A glutamate on a helix of the antirepressor AbbA, from Chloroflexota, lies where loops of the starting nanobody converge. Every structure and binding effect described here is computed, and none has been measured.

Target: MKKEAKCDVFCLVSDFLASDPTTEELLAFKFTDEMQERLGYLLYQNREAELTCEERHELNDYMRANRMLTKLKIKTELRMRGLPS

Starting nanobody: QVQLQESGGGLVQAGGSLRLSCAASGSLTSRHILGWYRQAPGKEREFVAGIFSRGYAIYADSVKGRFTISRDNAKNTVYLQMNSLKPEDTAVYYCAVIYWSIEGNQLRFREEPTYWGQGTQVTVSS

The two are predicted to dock like this:
Amino acid sequence: MKKEAKCDVFCLVSDFLASDPTTEELLAFKFTDEMQERLGYLLYQNREAELTCEERHELNDYMRANRMLTKLKIKTELRMRGLPS
Amino acid sequence: QVQLQESGGGLVQAGGSLRLSCAASGSLTSRHILGWYRQAPGKEREFVAGIFSRGYAIYADSVKGRFTISRDNAKNTVYLQMNSLKPEDTAVYYCAVIYWSIEGNQLRFREEPTYWGQGTQVTVSS
Repeated sequence: MKKEAKCDVFCLVSDFLASDPTTEELLAFKFTDEMQERLGYLLYQNREAELTCEERHELNDYMRANRMLTKLKIKTELRMRGLPS
Repeated sequence: QVQLQESGGGLVQAGGSLRLSCAASGSLTSRHILGWYRQAPGKEREFVAGIFSRGYAIYADSVKGRFTISRDNAKNTVYLQMNSLKPEDTAVYYCAVIYWSIEGNQLRFREEPTYWGQGTQVTVSS
């Protein structure tokens, strides 16, 4: 038993994008309930100054992934409507 | 509708331990915490500990390292193990359902818990 690597948020997002989602699937993408609960936990710990170094990196990864996905969805929606992006 | 029933309170000497239980009935959404609040005489209710549906536990600063919250989803029951009890832990302990959201990258508990139990008294003698 070896190399049971935990899939981080970028791993999950890249797996989704690599699945060749339709435009509708892309626009509807949301973090799973598990990911949202993890994020909620990390935000709580951040507010209480209890994040470990690893958890701080994880929280930062969630924030970066969310910003990227938001921008991607906006650009996709504009292109679908024939508007400049 | 959710109903909550606490048990396990009582009288204990300082330094002792108690384990509270809360049985939940009804349907809970995935955006909830099962948790504990407490209210000492003459004081406002304060958050003690909570546990997300997938088992992430959070604690108030005053109980960190002494209290452990856990959850048995098969029995729909949450537990609060209270160790190293102090007289200032004396209070009525309430089980609660707390709905949460993430808004602008901030965790929000804007509203009071949606459901409360009836409470169980914990008294810690010096």

Numbering runs sequentially along each chain, without an antibody scheme. Mutations are always in the binder, and the residues they touch are the target's. Each step is compared with the working design, the best so far.

## Step 1: Positions 31 and 56

What does Arg31Tyr + Tyr56Val do? In CDR1, Arg31 hydrogen-bonds to target Gln36; in CDR2, Tyr56 rests against Glu37, Arg38 and Tyr41.

Result: The pair comes out behind in the prediction and is dropped. Tyr31 bonds to Asp33, while Val56 reaches only Tyr41. Losing the ring's coverage may be the cost.

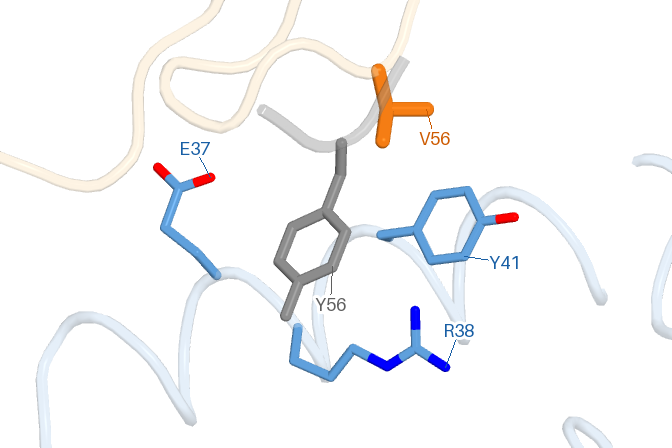
Tyr56Val near Glu37, Arg38 and Tyr41, with the old side chain gray, the new one orange and target residues blue. Here and below, any dashes link polar atoms that lie close in one sampled model; the description keeps to bonds found in a majority of the models.

## Step 2: Positions 52, 105 and 106

How does Phe52His + Asn105Gln + Gln106Asn fare? CDR2's Phe52 lies against target Glu37 and Tyr41. In CDR3, Asn105 touches Met63 and Gln106 grazes Leu43.

Result: By the model, this variant is less likely to bind, and it is discarded. It cannot be placed reliably on the target, so no contacts explain why.

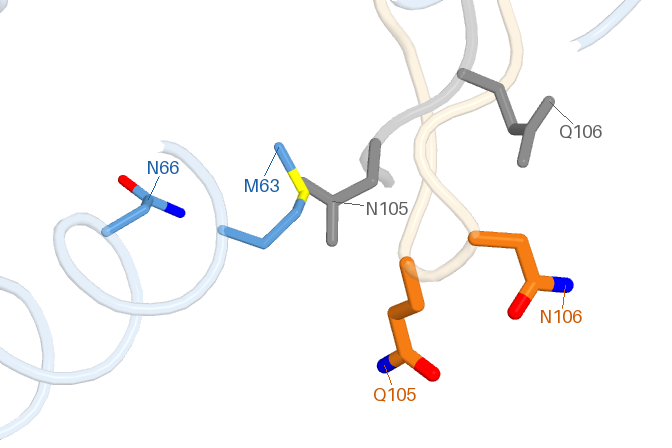
Asn105Gln + Gln106Asn near target Met63 and Asn66, overlaid on the earlier pose.

## Step 3: Position 105

What happens with Asn105Phe? The asparagine touches only target Met63.

Result: The modelled interaction gets stronger, and Phe105 joins the working design. Its ring spreads over Leu39, Tyr62, Met63 and Asn66, probably burying a largely nonpolar patch that asparagine left open.

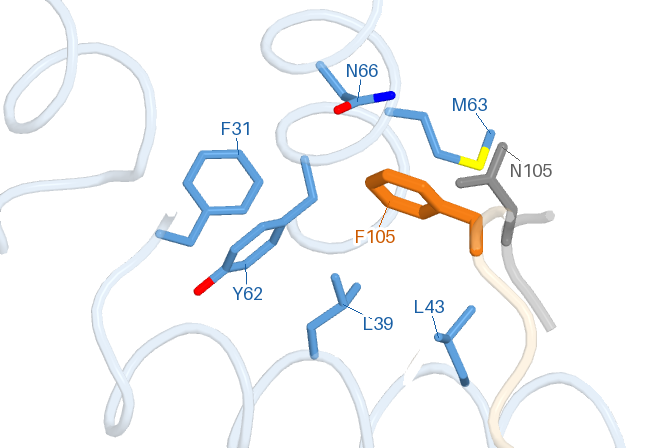
Asn105Phe among target Phe31, Leu39, Leu43, Tyr62, Met63 and Asn66.

## Step 4: Positions 105 and 107

What about Phe105Trp + Leu107Phe? Phe105 covers the patch around target Met63, and its CDR3 neighbour Leu107 meets Gly40 and Tyr44.

Result: The prediction hardly moves, so neither is kept. Trp105 touches the same residues, while Phe107 adds Leu43 and a backbone hydrogen bond to Arg47. There seems to be room for bulk, without a net reward.

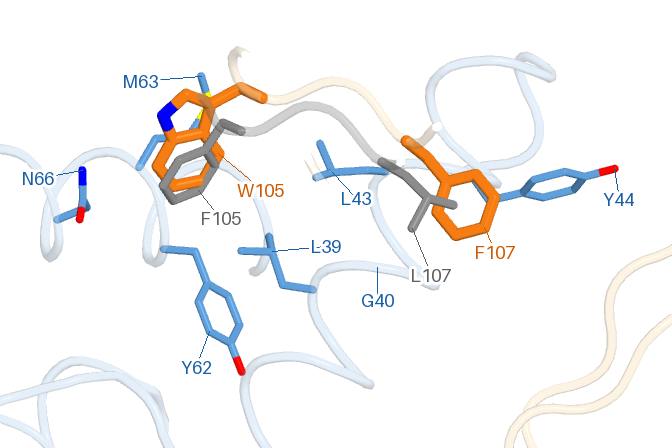
Phe105Trp + Leu107Phe beside target Leu39, Gly40, Tyr44 and Met63.

## Step 5: Positions 56, 105 and 107

Where does Tyr56Phe + Phe105Leu + Leu107Val lead? Tyr56 contacts target Glu37, Arg38 and Tyr41; Phe105 spans Leu39, Tyr62, Met63 and Asn66; Leu107 meets Gly40 and Tyr44.

Result: The modelled interaction gets much weaker, and the set is rejected. Phe56 keeps its partners, Leu105 retains only Met63, and Val107 trades Gly40 for Leu43. Thinner CDR3 packing is plausible as a cause, though the missing hydroxyl could also matter.

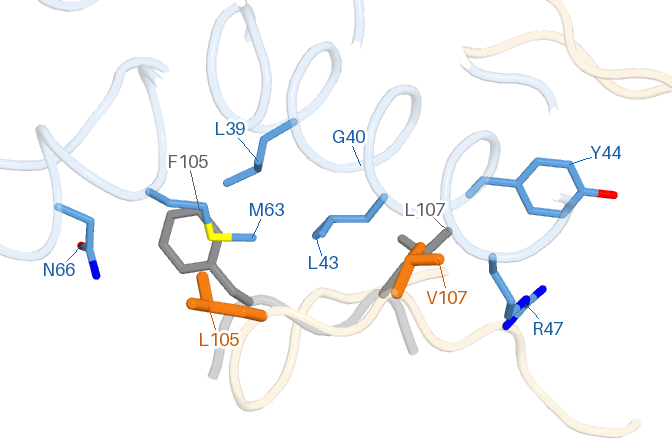
Phe105Leu + Leu107Val near target Leu43, Tyr44 and Met63.

## Step 6: Position 102

What does Ile102Phe change? This CDR3 isoleucine sits against target Gln36, Leu39, Gly40 and Leu43.

Result: Binding becomes less likely, by the model, so isoleucine stays. Phe102 loses Gly40, and binder Tyr59 loses a backbone hydrogen bond to target Tyr44. The rigid ring may fit poorly and shift its neighbours.

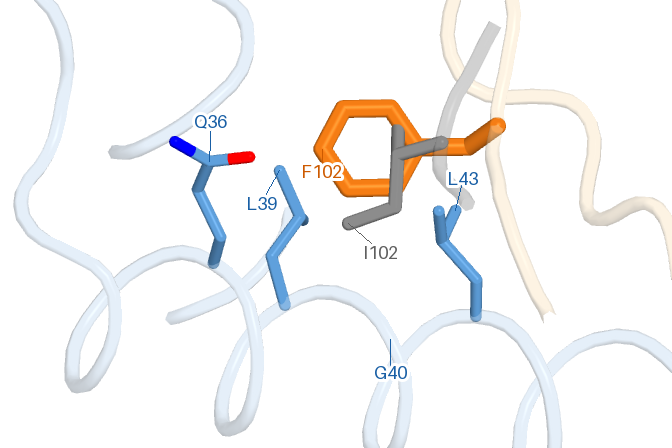
Ile102Phe against target Gln36, Leu39, Gly40 and Leu43.

## Step 7: Positions 100 and 105

How does Trp100Phe + Phe105Pro compare? CDR3's Trp100 touches target Gln36 and Glu37, while Phe105 covers the Met63 patch.

Result: This pair comes out ahead in the prediction, and both are carried forward. Phe100 keeps its partners. Pro105 gives up the ring's packing but makes a backbone hydrogen bond to Asn66, and binder Leu107 now reaches Leu39 and Met63. The loop may have found another way to cover that patch, though neither mutation is tested alone.

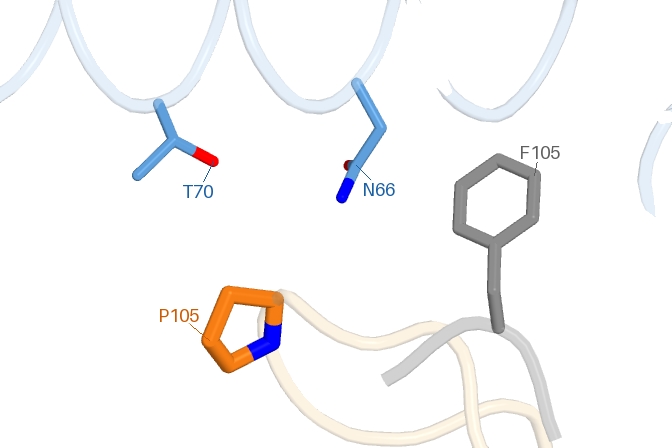
Phe105Pro near target Asn66 and Thr70, with the old binder overlaid on the new pose.

## Step 8: Positions 54 and 56

What follows from Arg54Pro + Tyr56Phe? CDR2's Arg54 forms a salt bridge with target Glu34 and a backbone hydrogen bond to Glu37. Tyr56 lies along Glu37, Arg38 and Tyr41.

Result: The variant falls far behind in the prediction and is abandoned. Phe56 holds its contacts, but Pro54 merely touches Glu37. Proline has neither a charge nor a backbone NH, which probably explains the lost bonds and some of the drop.

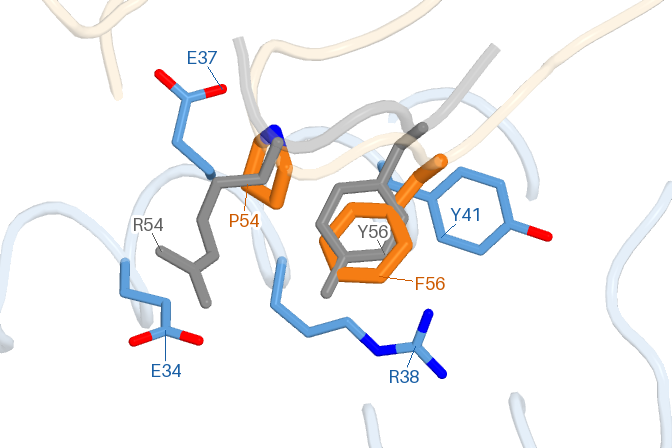
Arg54Pro + Tyr56Phe beside target Glu34, Glu37, Arg38 and Tyr41.

## Step 9: Positions 31, 54 and 56

What is the effect of Arg31Tyr + Arg54His + Tyr56His? Arg31 bonds to target Gln36, Arg54 to Glu34 and Glu37, and Tyr56 covers Glu37, Arg38 and Tyr41.

Result: The modelled interaction weakens, and the working design stands. Tyr31 hydrogen-bonds to Asp33 and His56 to Arg38, but His54 loses both of arginine's bonds. Removing positive charge beside this acidic stretch may outweigh the gains.

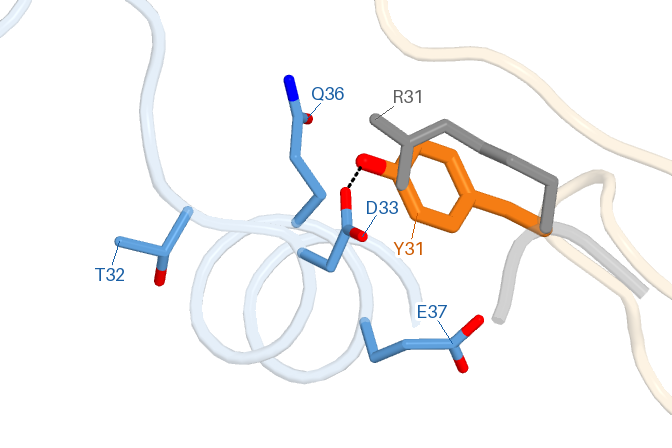
Arg31Tyr near target Thr32, Asp33, Gln36 and Glu37.

## Step 10: Positions 30, 53 and 111

What comes of Ser30Tyr + Ser53Arg + Glu111Asp? CDR1's Ser30 touches target Glu37, CDR2's Ser53 hydrogen-bonds to it, and CDR3's Glu111 forms a salt bridge with Arg47.

Result: By the model, this variant is more likely to bind, and all three enter the working design. Tyr30 lies across Asp33, Gln36 and Glu37, Arg53 has a backbone hydrogen bond to Glu37, and Asp111 preserves the salt bridge. Broader packing and added positive charge could both help.

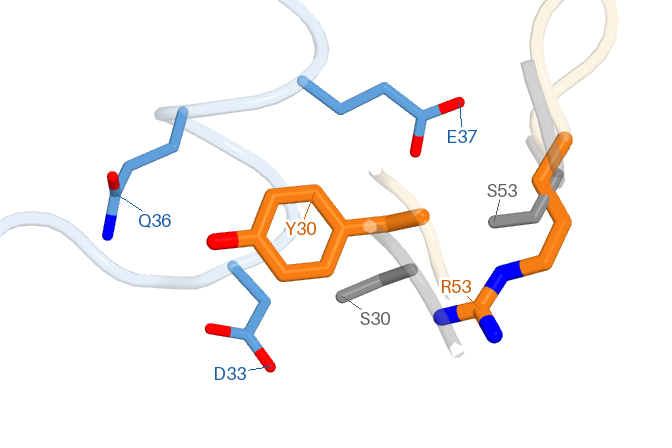
Ser30Tyr + Ser53Arg beside target Asp33, Gln36 and Glu37.

## Step 11: Positions 30 and 102

How does Tyr30Ile + Ile102Ser turn out? Tyr30 covers target Asp33, Gln36 and Glu37, and Ile102 now contacts Leu39 and Leu43.

Result: The model makes binding far less likely, so both are dropped. Ile30 exchanges Gln36 for Glu34. Ser102 bonds to the backbone of Gln36 but loses Leu43, and a small polar group probably suits these leucines poorly.

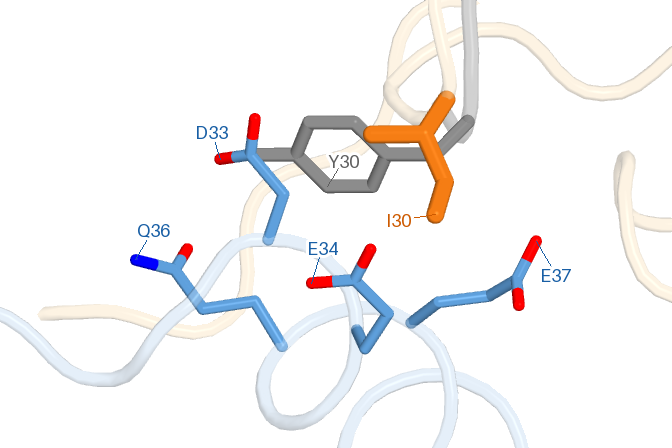
Tyr30Ile near target Asp33, Glu34, Gln36 and Glu37.

## Step 12: Positions 30, 54 and 102

And Tyr30Thr + Arg54Lys + Ile102Val? Tyr30 spans target Asp33, Gln36 and Glu37, Arg54 pairs with Glu34, and Ile102 meets Leu39 and Leu43.

Result: The set comes out behind in the prediction and goes no further. Val102 still reaches both leucines, but Thr30 only brushes the helix and Lys54 lacks the salt bridge. Either loss could contribute.

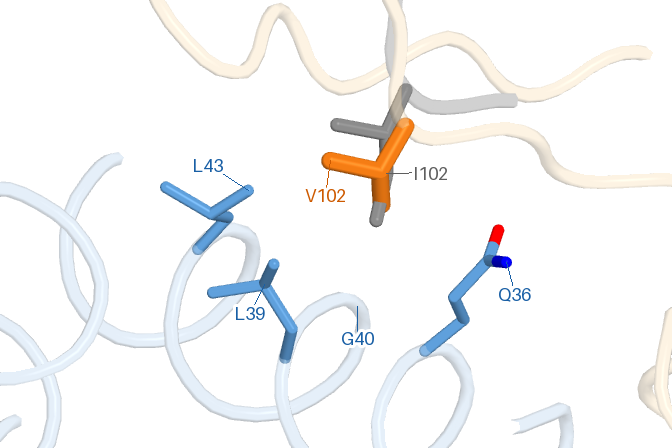
Ile102Val beside target Gln36, Leu39, Gly40 and Leu43.

## Step 13: Position 30

What does Tyr30Lys do alone? The tyrosine rests on target Asp33, Gln36 and Glu37.

Result: The modelled interaction gets weaker, and tyrosine remains. Lys30 forms a salt bridge with Asp33 but leaves Gln36 and Glu37, suggesting that broad coverage is worth more here than a charge pair.

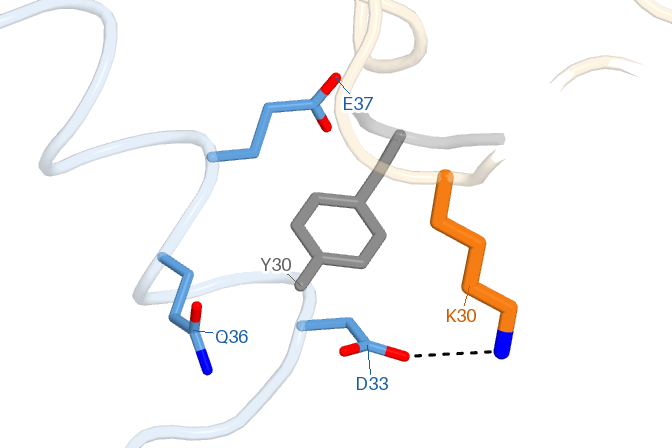
Tyr30Lys near target Asp33, Gln36 and Glu37.

## Step 14: Position 109

What about Phe109Tyr? This CDR3 ring contacts target Gly40, Leu43, Tyr44 and Arg47.

Result: Predicted binding is about level, and phenylalanine is retained. Tyr109 has the same partners, so its hydroxyl apparently adds little.

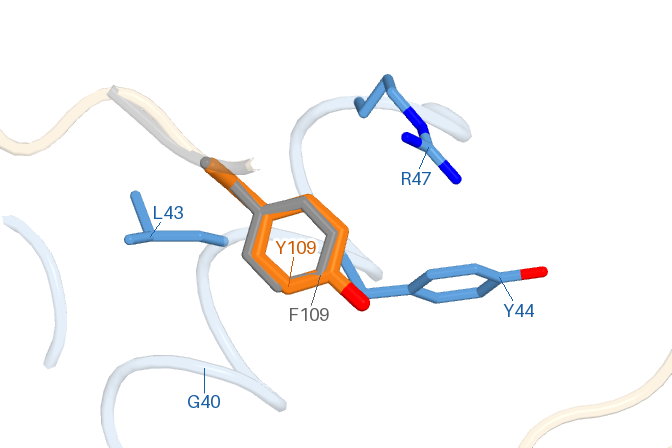
Phe109Tyr against target Gly40, Leu43, Tyr44 and Arg47.

## Step 15: Position 54

How does Arg54Lys fare by itself? Arginine bridges to target Glu34 and has a backbone bond to Glu37.

Result: The model sees little difference, and arginine stays. Lys54 keeps both bonds this time, so either positive side chain seems to serve, and lysine alone is unlikely to explain step 12.

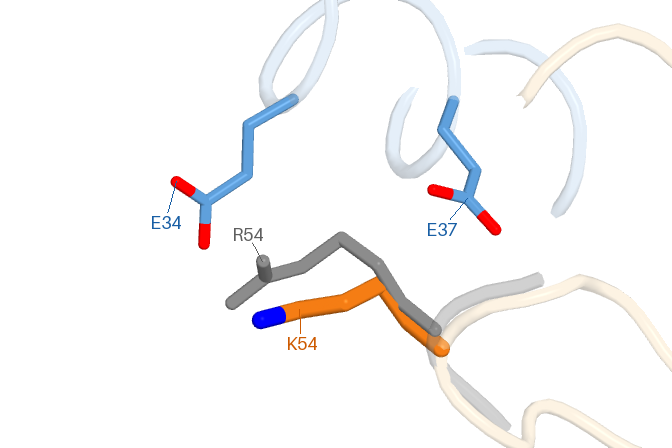
Arg54Lys beside target Glu34 and Glu37.

## Step 16: Position 58

What happens with Ile58Val? This CDR2 isoleucine leans on target Tyr41 and Tyr44.

Result: The two designs are roughly even in the prediction, and valine is not adopted. Val58 keeps both tyrosines and adds Gln45, so the extra methyl group looks dispensable.

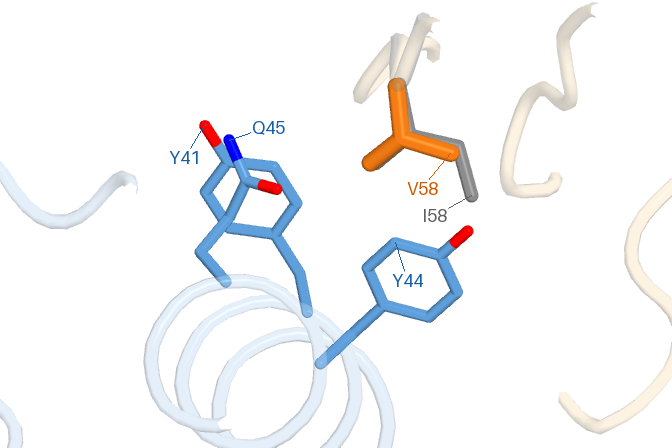
Ile58Val near target Tyr41, Tyr44 and Gln45.

## The design and its target

The best design dates from step 10 and carries Ser30Tyr + Ser53Arg + Trp100Phe + Asn105Pro + Glu111Asp. It comes out far ahead of the start in the prediction, with a confidently modelled interface.

Final nanobody: QVQLQESGGGLVQAGGSLRLSCAASGSLTYRHILGWYRQAPGKEREFVAGIFRRGYAIYADSVKGRFTISRDNAKNTVYLQMNSLKPEDTAVYYCAVIYFSIEGPQLRFRDEPTYWGQGTQVTVSS

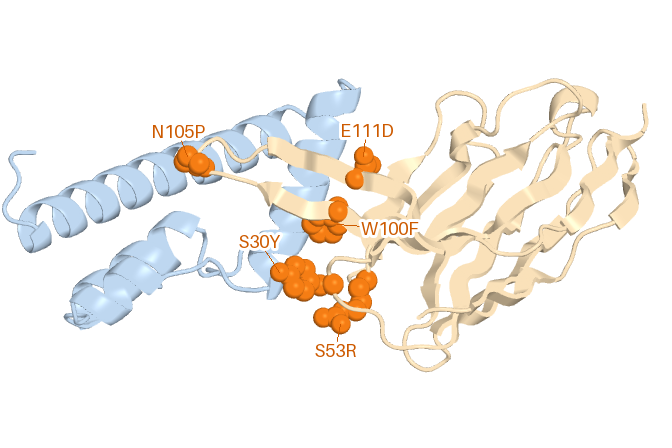
The final complex, target pale blue and binder pale orange, with side chains that differ from the start as orange spheres.

Along the target's acidic stretch from Asp33 to Glu37, the predictions favor tyrosine at binder position 30 and arginine or lysine at 54, paired with Glu34. Binder Phe52 and Tyr56 cover target Glu37 and Tyr41, with isoleucine or valine at 58 against the target's tyrosines.

The target's nonpolar surface around Leu39, Leu43 and Met63 appears to want close packing, supplied by binder Ile102, Leu107 and either phenylalanine or tyrosine at 109. Position 105 can cover the Met63 patch with a ring or, as proline alongside Phe100, leave it to Leu107. An acidic residue at 111 pairs with target Arg47.

The predictions argue against lysine at binder position 30 and phenylalanine at 102. Less certainly, since these appear only in combinations, they also disfavor small side chains at 30, serine at 102, losing the charge at 54, and replacing Arg31 or Tyr56.